# Reading a Nanobody Interface Around Trp112

Trp112 is the target's most distinctive feature at this site: a broad aromatic side chain on a helix, close to the loop that begins the chain at Met1. Around it lie greasy residues such as Ile111, small ones such as Ala3 and Gly5, and charged ones such as Glu107 and Asp110. What should a binder place against such a mixed surface?

The target is a DUF4259 domain-containing protein from Alteromonadales. The binder is a nanobody, which meets its target mainly through three loops, CDR1, CDR2 and CDR3. Its residues are numbered sequentially along the chain shown. Structures and binding outcomes here are all computed from models; no experiment has tested them.

Target sequence: MGAWGIGNFDNDSAGDWTYELGESSDLTVIENAINAVFEDDYIDSDIGCEALAAIDTLARVKGNFGKKDSYTENVDEWVSKYNFEPPKELIENAVKAAKAILGDQSELSDIWRATEYFDAWRIEVESVIERVGA

Starting binder sequence: QVQLQESGGGLVQPGGSLRLSCAASGSISSRVASGWYRQAPGKQREQVATILRSQKTHYADSVKGRFTISRDNAKNTVYLQMNSLKPEDTAVYYCNALTLQTRGYLEDSWGQGTQVTVSS

A model of the two together, with the target as the first chain:
């Protein structure tokens, strides 16, 4: 997974996921990415990256936007097309998934912990937990 | 900045073993993770095994208990010991390294791949 920043859309896995989202007209693509976090005890880094992009998108569906830039354009456009009311259970699962990705059974967490950018990355994930849960 | 060269692939009977090697050169002190991926014809590339700078290792469910990733820091080489090989392990195996660049960029480096064929 190539990454050029610590943001939820600053990596190749998230970018690929946003193209899949763009072909969808419901919440299924978001639900699938979040649910994939719970399929195994250890969270693969690509699954972690896709889930964080989906969780951030869900926060934007609720109107709780984070940073807007060229990497969020497709997501922000998708969000503007639809007026979804995310189920409460999906929001709860999104929060649980993001917390699991921060945990000690997460390849993505292990990768960032090996760098000087871990604290900045953790703050970004904690921010999306607040935004999606708000 | 990291160059990777795989070796050790080949043809093996089911139940056999192979050891893949991945020699690294270049900016190897910036590596945060090394690993093996594989791609069978008509399938997407999949993660097989990863070893982090911390020595923590992870495996795909399909290879747990049969494959072991290890690293020899003196030789700058990552190994994949593959035991109890099955026909479904047939694939091109790619070595990967994840390196930290400036400003928090994580960059993948890939070898050219080595063929593993398990004939039944």
């Amino acid at each position: 997974m190539g990454a050029w920043g610590i943001g939820n859309f600053d990596n190749d896995s998230a970018g690929d996921w946003t193209y899949e989202l763009g072909e969808s007209s419901d919440l299924t693509v978001i639900e699938n990415a979040i649910n994939a976090v719970f399929e195994d005890d250890y969270i693969d880094s690509d699954i972690g990256c896709e889930a964080l992009a989906a969780i951030d998108t869900l926060a934007r569906v609720k109107g709780n936007f984070g940073k807007k830039d060229s990497y969020t354009e497709n997501v922000d456009e998708w969000v503007s097309k639809y007026n979804f009311e995310p189920p409460k259970e999906l929001i709860e699962n999104a929060v649980k998934a993001a917390k699991a990705i921060l945990g000690d059974q997460s390849e993505l967490s292990d990768i960032w912990r090996a760098t000087e950018y871990f604290d900045a990355w953790r703050i970004e994930v904690e921010s999306v937990i607040e935004r999606v849960g708000a | 900045q990291v160059q990777l060269q795989e070796s050790g692939g080949g043809l093996v009977q089911p139940g056999g073993s192979l050891r893949l090697s991945c020699a690294a050169s270049g900016s190897i002190s910036s590596r945060v993770a090394s690993g093996w991926y594989r791609q069978a014809p008509g399938k997407q590339r999949e993660q097989v095994a990863t070893i982090l700078r911390s020595q923590k290792t992870h495996y795909a469910d399909s290879v747990k208990g049969r494959f072991t990733i290890s690293r020899d820091n003196a030789k700058n080489t990552v190994y994949l010991q593959m035991n109890s090989l099955k026909p479904e392990d047939t694939a091109v195996y790619y070595c990967n390294a994840l390196t930290l660049q400036t400003r928090g960029y994580l960059e993948d480096s890939w070898g050219q791949g080595t063929q593993v064929t398990v004939s039944s």

The model cannot settle on how this starting binder sits, so its contacts can't be trusted. It is the first running best, and each mutant below is compared with the running best of its moment.

## The second and third binder loops

What happens if the binder's CDR2 takes Leu52 to Phe while CDR3 takes Leu106 to Tyr? The mutant is a poorer predicted binder, and the running best stays. Both swaps trade an aliphatic side chain for an aromatic one, but neither the old pose nor the new one is reliable. The contacts therefore cannot explain the drop.

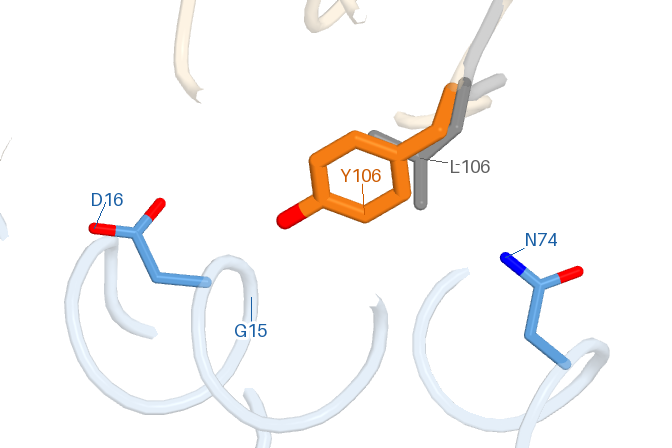
Leu106 to Tyr in the binder, old side chain gray and new one orange, near the target's Gly15, Asp16 and Asn74 in blue, with the old binder laid onto the new pose. Each close-up shows one of several predicted models, with close polar atoms joined by dashes; the description keeps to bonds found in a majority of the models.

Suppose instead that Val32 in CDR1 goes to Ile and Gly104 in CDR3 goes to Ala. How does the binder fare? The modelled interface improves, and this mutant becomes the running best. The binder now has a trustworthy placement, in which Ile32 rests on the target's Thr115 and Ala104 touches Gly5, Trp112 and Tyr117. Both swaps add a little nonpolar surface, which may help, though the two cannot be separated.

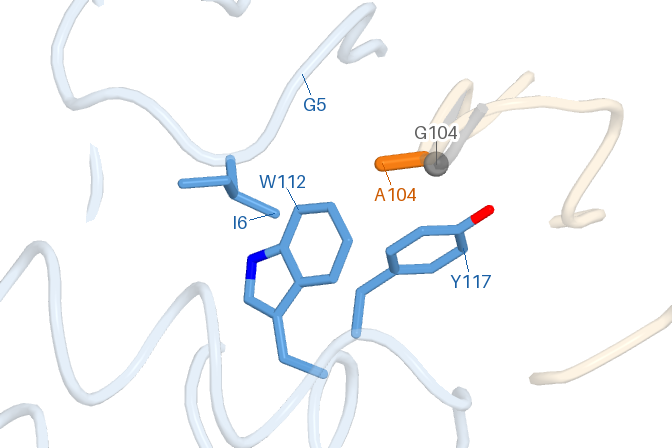
Gly104 to Ala in the binder, beside the target's Gly5, Ile6, Trp112 and Tyr117.

## Asp110, Ile111 and the Met1 corner

In the running best, would Leu52 to Val in CDR2 and Leu98 to Pro in CDR3 be tolerated? By the model, this mutant is much less likely to bind, and it is set aside. Leu52 had been lying against the target's Asp110 and Leu98 against Ile111; with the swaps, no dependable placement remains. Val and Pro are both smaller than Leu, so they probably cover less of the surface, but the pair hides which one matters more.

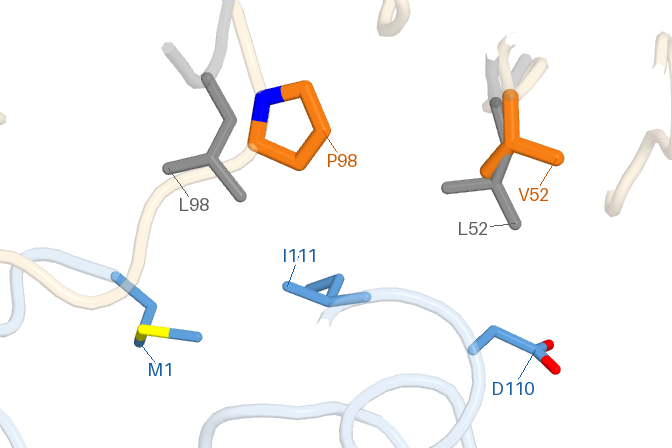
Leu52 to Val and Leu98 to Pro in the binder, with the target's Met1, Asp110 and Ile111.

Could CDR3 take three swaps at once: Leu98 to Tyr, Tyr105 to Thr and Leu106 to Tyr? The modelled interface deteriorates badly, and the running best stands. Before the swaps, Leu98 meets Ile111, Tyr105 covers Ala3 and Trp4, and Leu106 nestles against Met1, Ala3 and Trp112 while its backbone hydrogen-bonds with that of Ala3. None of this survives in a reliable form. Tyr is bulkier than Leu and carries a polar hydroxyl, a likely poor match for the spots Leu fills, but the three swaps share the blame.

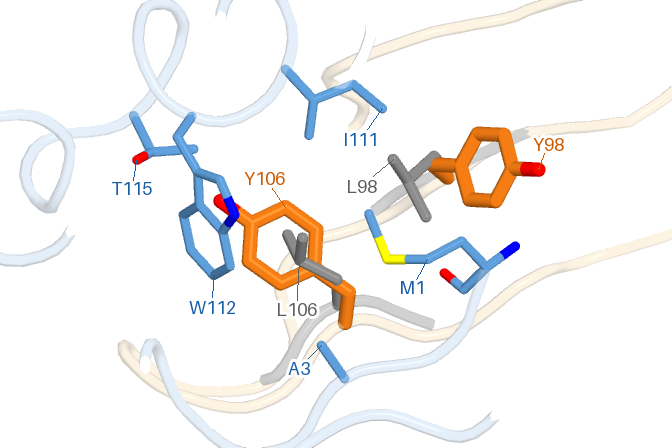
Leu98 to Tyr and Leu106 to Tyr in the binder, around the target's Met1, Ala3, Ile111, Trp112 and Thr115.

What if Arg103 goes to Phe and Leu106 to Val, both in CDR3? The mutant is predicted to bind far more weakly, so it isn't carried forward. Arg103 had used its backbone, not its side chain, to hydrogen-bond to the target's Tyr117, and Leu106 had held its place by Met1, Ala3 and Trp112. Neither contact can be relied on afterward. Val's shorter side chain may fill the Leu106 site less well, though Phe103 may be as much to blame.

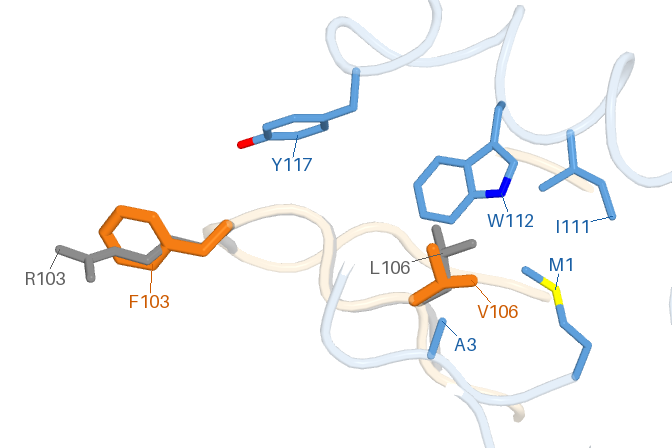
Arg103 to Phe and Leu106 to Val in the binder, with the target's Met1, Ala3, Ile111, Trp112 and Tyr117.

## The first loop beside the helix

Now take Ala33 to Leu and Ser34 to Val in CDR1, with Arg103 to Asp in CDR3. Better or worse? This mutant is a better predicted binder and becomes the running best. Ala33 had no lasting contact, whereas Leu33 lies against the target's Glu107 and Ile111. Neighboring Ile32 also reaches Ile111 and Ala114. Position 34 touches nothing steadily before or after, Asp103 keeps the backbone hydrogen bond to Tyr117, and Ala104 loses Gly5. The added nonpolar surface of Leu33 is a plausible contributor, not a proven one.

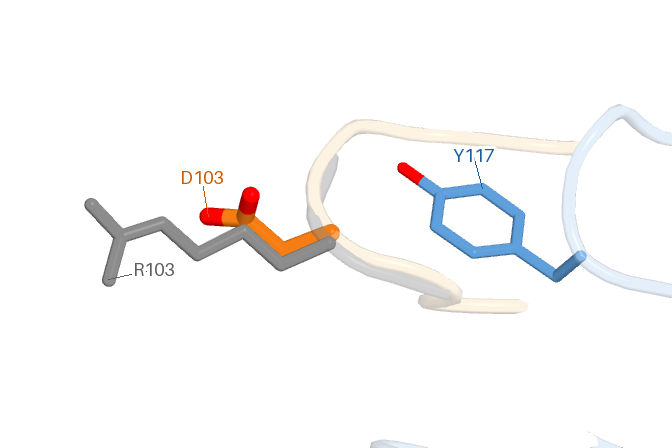
Arg103 to Asp in the binder, near the target's Tyr117.

Does it matter if Ile32 in CDR1 becomes its isomer Leu while Leu98 in CDR3 is cut back to Ala? It does: the mutant is much less likely to bind, by the model, and the running best remains. Ile32 had been resting on Ile111 and Ala114, and Leu98 on Met1 and Ile111, but the new placement is unreliable. Ala offers far less nonpolar surface than Leu, a likely part of the loss, while the effect of Leu32 stays unknown.

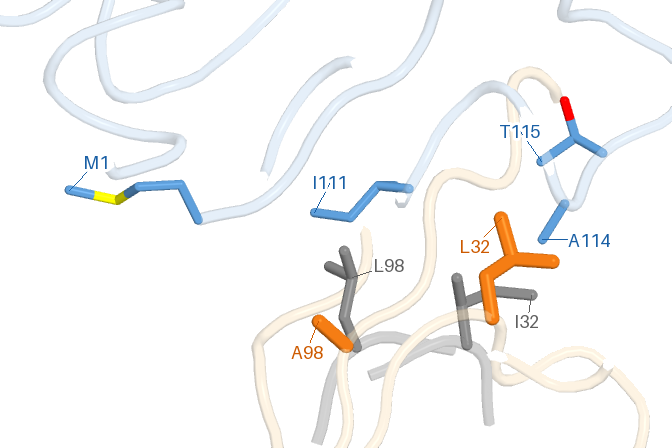
Ile32 to Leu and Leu98 to Ala in the binder, against the target's Met1, Ile111, Ala114 and Thr115.

If smaller is no help at position 98, what about larger? Here Leu98 goes to Trp, along with Asp103 to Glu. The modelled interface deteriorates sharply again, and the mutant is dropped. Yet Trp98 still covers Met1 and Ile111, and Glu103 keeps the backbone hydrogen bond to Tyr117. The losses are elsewhere: the binder's Thr50 gives up its hydrogen bond to the target's Glu107, and Leu106 leaves Met1 and Ala3 for Ile111. Tyr37 gains a hydrogen bond to Glu107, but the binder's Asp61 now sits near the target's Asp41, a like charge. Trp's bulk may be what unsettles the neighbors.

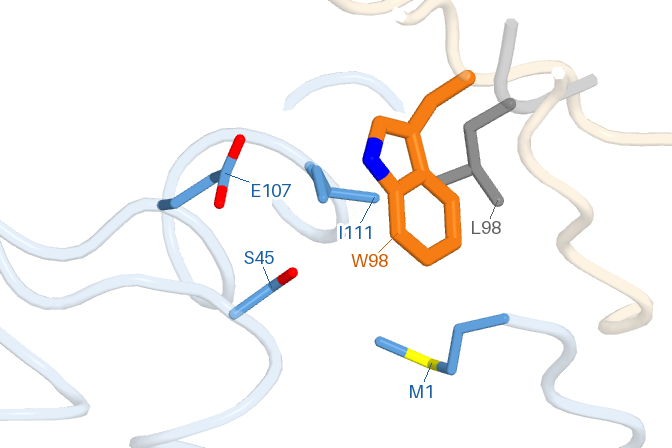
Leu98 to Trp in the binder, among the target's Met1, Ser45, Glu107 and Ile111.

How does the binder respond to Leu33 to Gly in CDR1 and Leu106 to Trp in CDR3? It becomes a far poorer predicted binder, and the running best is unchanged. Gly has no side chain to replace Leu33's cover over Glu107 and Ile111. Trp is much larger than the Leu106 that sat by Met1, Ala3 and Trp112. Poor fit at either site could explain why no dependable placement is left, and this pair cannot say which.

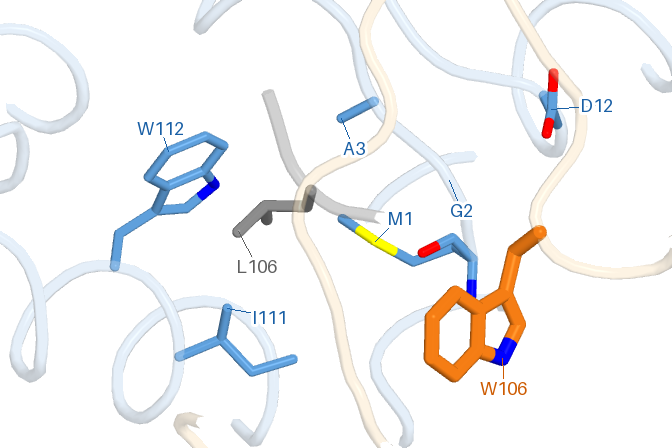
Leu106 to Trp in the binder, near the target's Met1, Gly2, Ala3, Asp12, Ile111 and Trp112.

## The Tyr117 end and the Tyr42 edge

Would a gentler pair pass, Leu52 to Ile in CDR2 and Leu100 to Phe in CDR3? The mutant is predicted to bind more weakly, though without the collapse seen in several others, and it is not kept. Ile52 still touches Asp110, Phe100 still covers Thr115 and Tyr117, and Ala104 even regains Gly5. The listed contacts simply don't account for the decline.

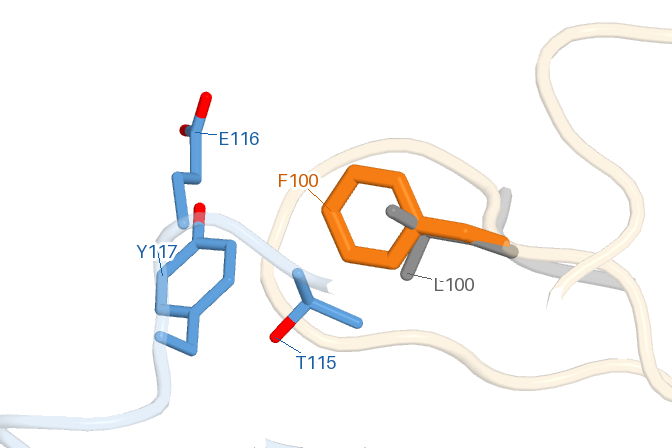
Leu100 to Phe in the binder, against the target's Thr115, Glu116 and Tyr117.

What about His58 to Tyr in CDR2 together with Leu106 to Lys in CDR3? By the model, binding becomes much less likely, and the running best holds. His58 had touched the target's Tyr42, and Leu106 had its usual nonpolar company; both contacts become unreliable. Lys brings a positive charge to a largely nonpolar spot, a probable cost, but the effect of Tyr58 cannot be isolated.

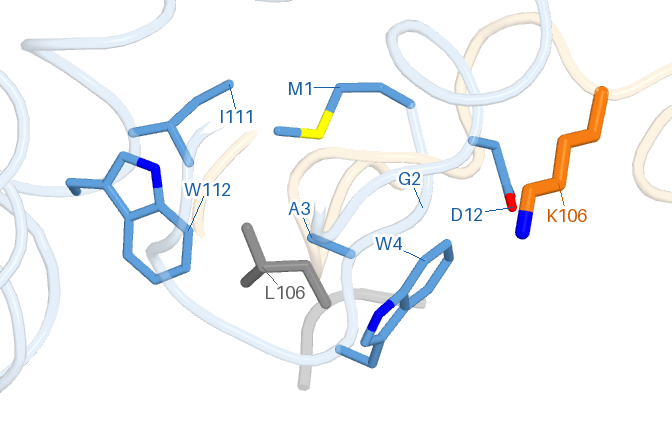
Leu106 to Lys in the binder, with the target's Met1, Gly2, Ala3, Trp4, Asp12, Ile111 and Trp112.

Can three side chains be trimmed together: Thr50 to Ala in CDR2, with Leu100 to Val and Leu106 to Val in CDR3? The modelled interface deteriorates greatly, and the mutant is discarded. Val100 and Val106 keep their predecessors' partners, including the backbone hydrogen bond with Ala3. Ala50, however, cannot make Thr50's side-chain hydrogen bond to Glu107 and only grazes that residue. The whole binder also shifts, and Leu98 and Asp108 lose Met1. Less side chain at three places may loosen the fit, even where contacts persist.

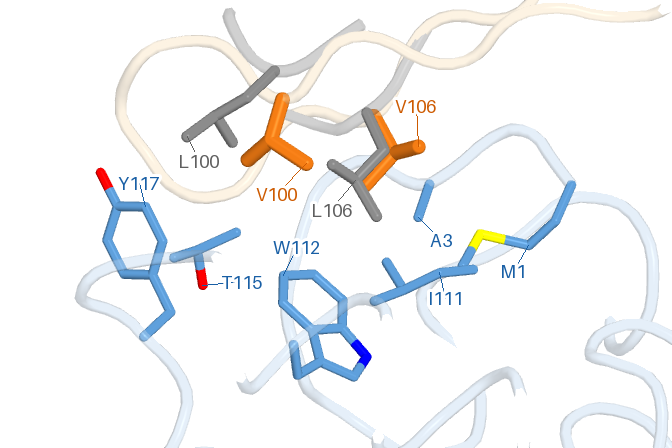
Leu100 to Val and Leu106 to Val in the binder, around the target's Met1, Ala3, Ile111, Trp112, Thr115 and Tyr117.

## Around Trp4 and Asp110

What changes when neighbors in CDR3 are swapped, Ala104 to Gly and Tyr105 to Arg? Almost nothing: the mutant is level with the running best in predicted binding, so the running best stays. Gly104 loses Trp112 and has only a faint touch on Tyr117, and Asp103's backbone hydrogen bond to Tyr117 goes too. Arg105 covers Trp4 as Tyr105 did. Perhaps Arg's long side chain suits the aromatic Trp4 well enough to offset the losses, but the pair leaves that open.

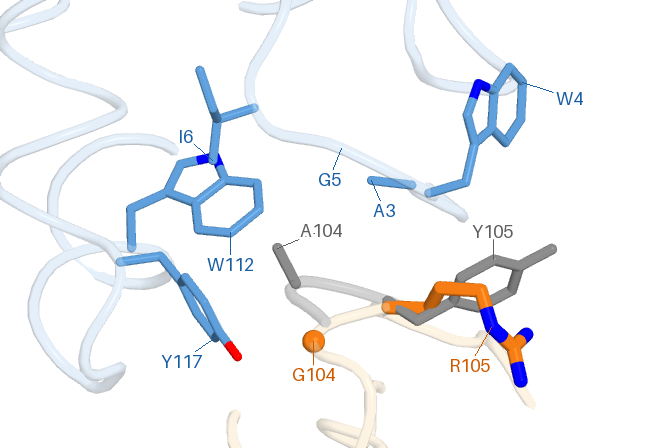
Ala104 to Gly and Tyr105 to Arg in the binder, near the target's Ala3, Trp4, Gly5, Ile6, Trp112 and Tyr117.

Keep Ala104, then, but take Tyr105 to Arg again, now with Leu52 to Phe in CDR2. Does the partner make a difference? This mutant is predicted to bind more tightly and becomes the running best. Phe52 touches Ile111 as well as Asp110, and Arg105 stays on Trp4. The gain comes despite losing Thr50's hydrogen bond to Glu107 and Leu98's contact with Met1. Phe's larger nonpolar surface likely helps, though Arg105 may share the credit.

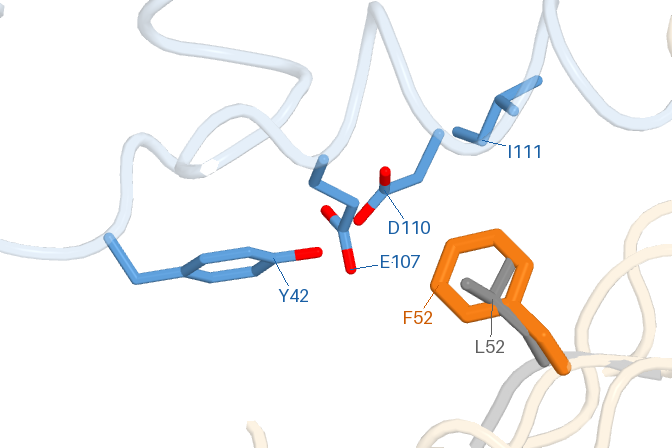
Leu52 to Phe in the binder, beside the target's Tyr42, Glu107, Asp110 and Ile111.

And if Ser54 in CDR2 goes to Asn while the binder's own Glu107, in CDR3, goes to Asp? The modelled interface improves, and the mutant is the new running best. The direct changes are modest: Asn54 lightly brushes the target's Arg113 and Ala114, while Asp107 keeps its negative charge and, like Glu before it, has no steady contact. Elsewhere, Ile32 reaches Thr115, and Lys56's side chain hydrogen-bonds to the backbone of the target's Asp104. Why these swaps would bring that about is unclear.

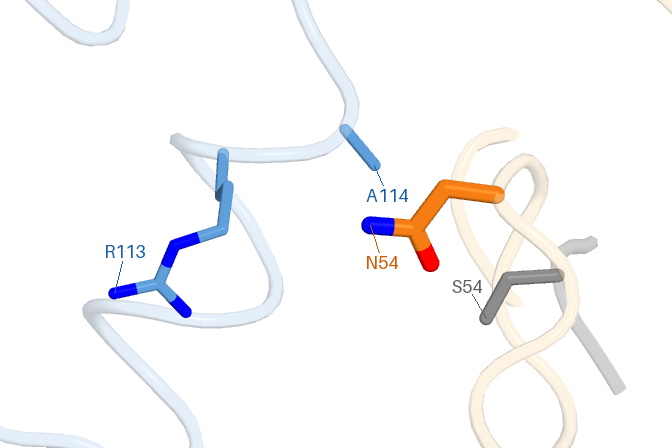
Ser54 to Asn in the binder, near the target's Arg113 and Ala114.

## The Trp112 and Tyr117 patch

Does CDR3 accept Leu100 to Met and Leu106 to Glu? The mutant is a far poorer predicted binder, and the running best stays. Leu100's contacts with Thr115 and Tyr117, and Leu106's with Met1, Ala3 and Trp112, are no longer dependable. Glu's negative charge is probably unwelcome in the nonpolar Leu106 site; Met100's share is unknown.

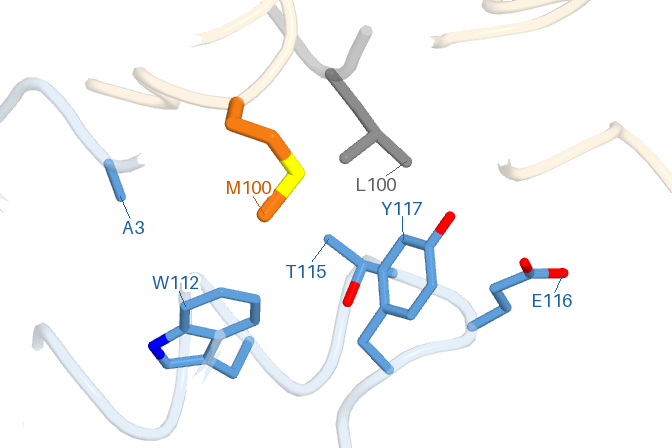
Leu100 to Met in the binder, with the target's Ala3, Trp112, Thr115, Glu116 and Tyr117.

Finally, what do Leu100 to Ile and Ala104 to Ser do in the same loop? The modelled interface deteriorates, plainly but not drastically, and the running best is kept. Ile100 still covers Thr115 and Tyr117. Ser104 keeps Tyr117 but loses Gly5 and Trp112, perhaps because its hydroxyl makes it more polar than Ala.

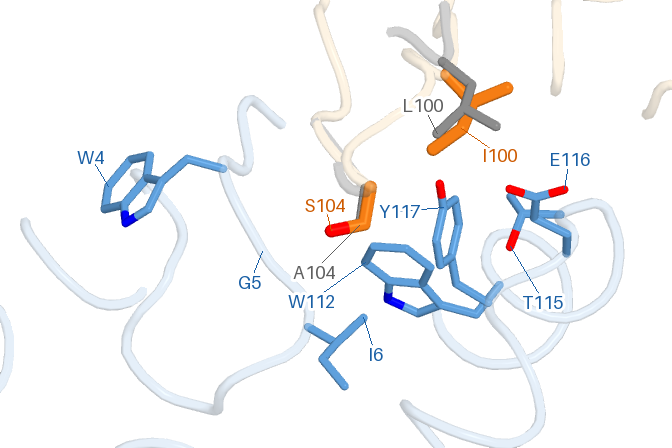
Leu100 to Ile and Ala104 to Ser in the binder, among the target's Trp4, Gly5, Ile6, Trp112, Thr115, Glu116 and Tyr117.

## The finished complex

The overall best is the mutant that added Asn54 and Asp107 to the earlier gains. It is a far better predicted binder than the starting design, with a confidently modelled interface.

Final binder sequence: QVQLQESGGGLVQPGGSLRLSCAASGSISSRILVGWYRQAPGKQREQVATIFRNQKTHYADSVKGRFTISRDNAKNTVYLQMNSLKPEDTAVYYCNALTLQTDARLDDSWGQGTQVTVSS

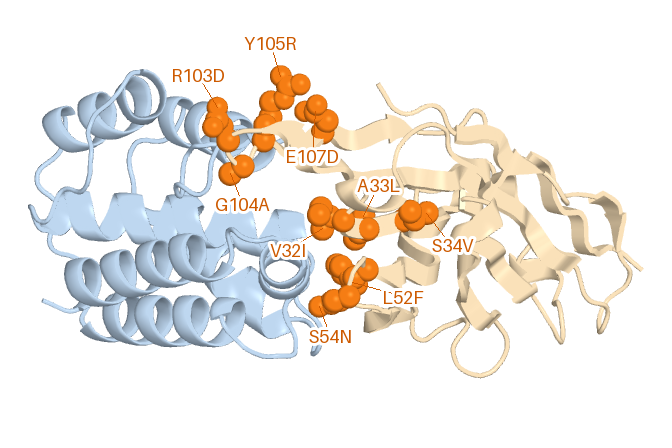
The whole final complex, target pale blue and binder pale orange, with the side chains that differ from the start as orange spheres.

## What this target wants from a binder

The predictions favor a nonpolar core in CDR3. Leu98 sits on Ile111, Leu100 on Thr115 and Tyr117, and Leu106 on Met1, Ala3 and Trp112. Every replacement tried at these positions accompanies a decline, whether larger or smaller, though always alongside other swaps. Keeping Leu at all three is the safest reading; charge at 106 looks especially risky.

Around that core, the favored choices are Ile32 and Leu33 along the helix and Phe52 over Asp110 and Ile111. Small, nonpolar Ala suits position 104, though Gly there, paired with Arg105, costs nothing overall. Arg105 works against Trp4.

Polar side chains serve the edges. In the final model, Lys56 forms a salt bridge with Asp110, Arg53 hydrogen-bonds to the backbone of Ala114, Asp108 to the backbone of Met1, and Gln47 to Glu107. None of these four was varied, so their worth is inferred from contacts alone. His58, on Tyr42, is also worth keeping, with the doubt that its one swap came with Lys106.

What to avoid, then, is disturbing the leucine core, or judging a swap by its own contacts alone: Trp98 keeps its partners while the predicted interface around it fails.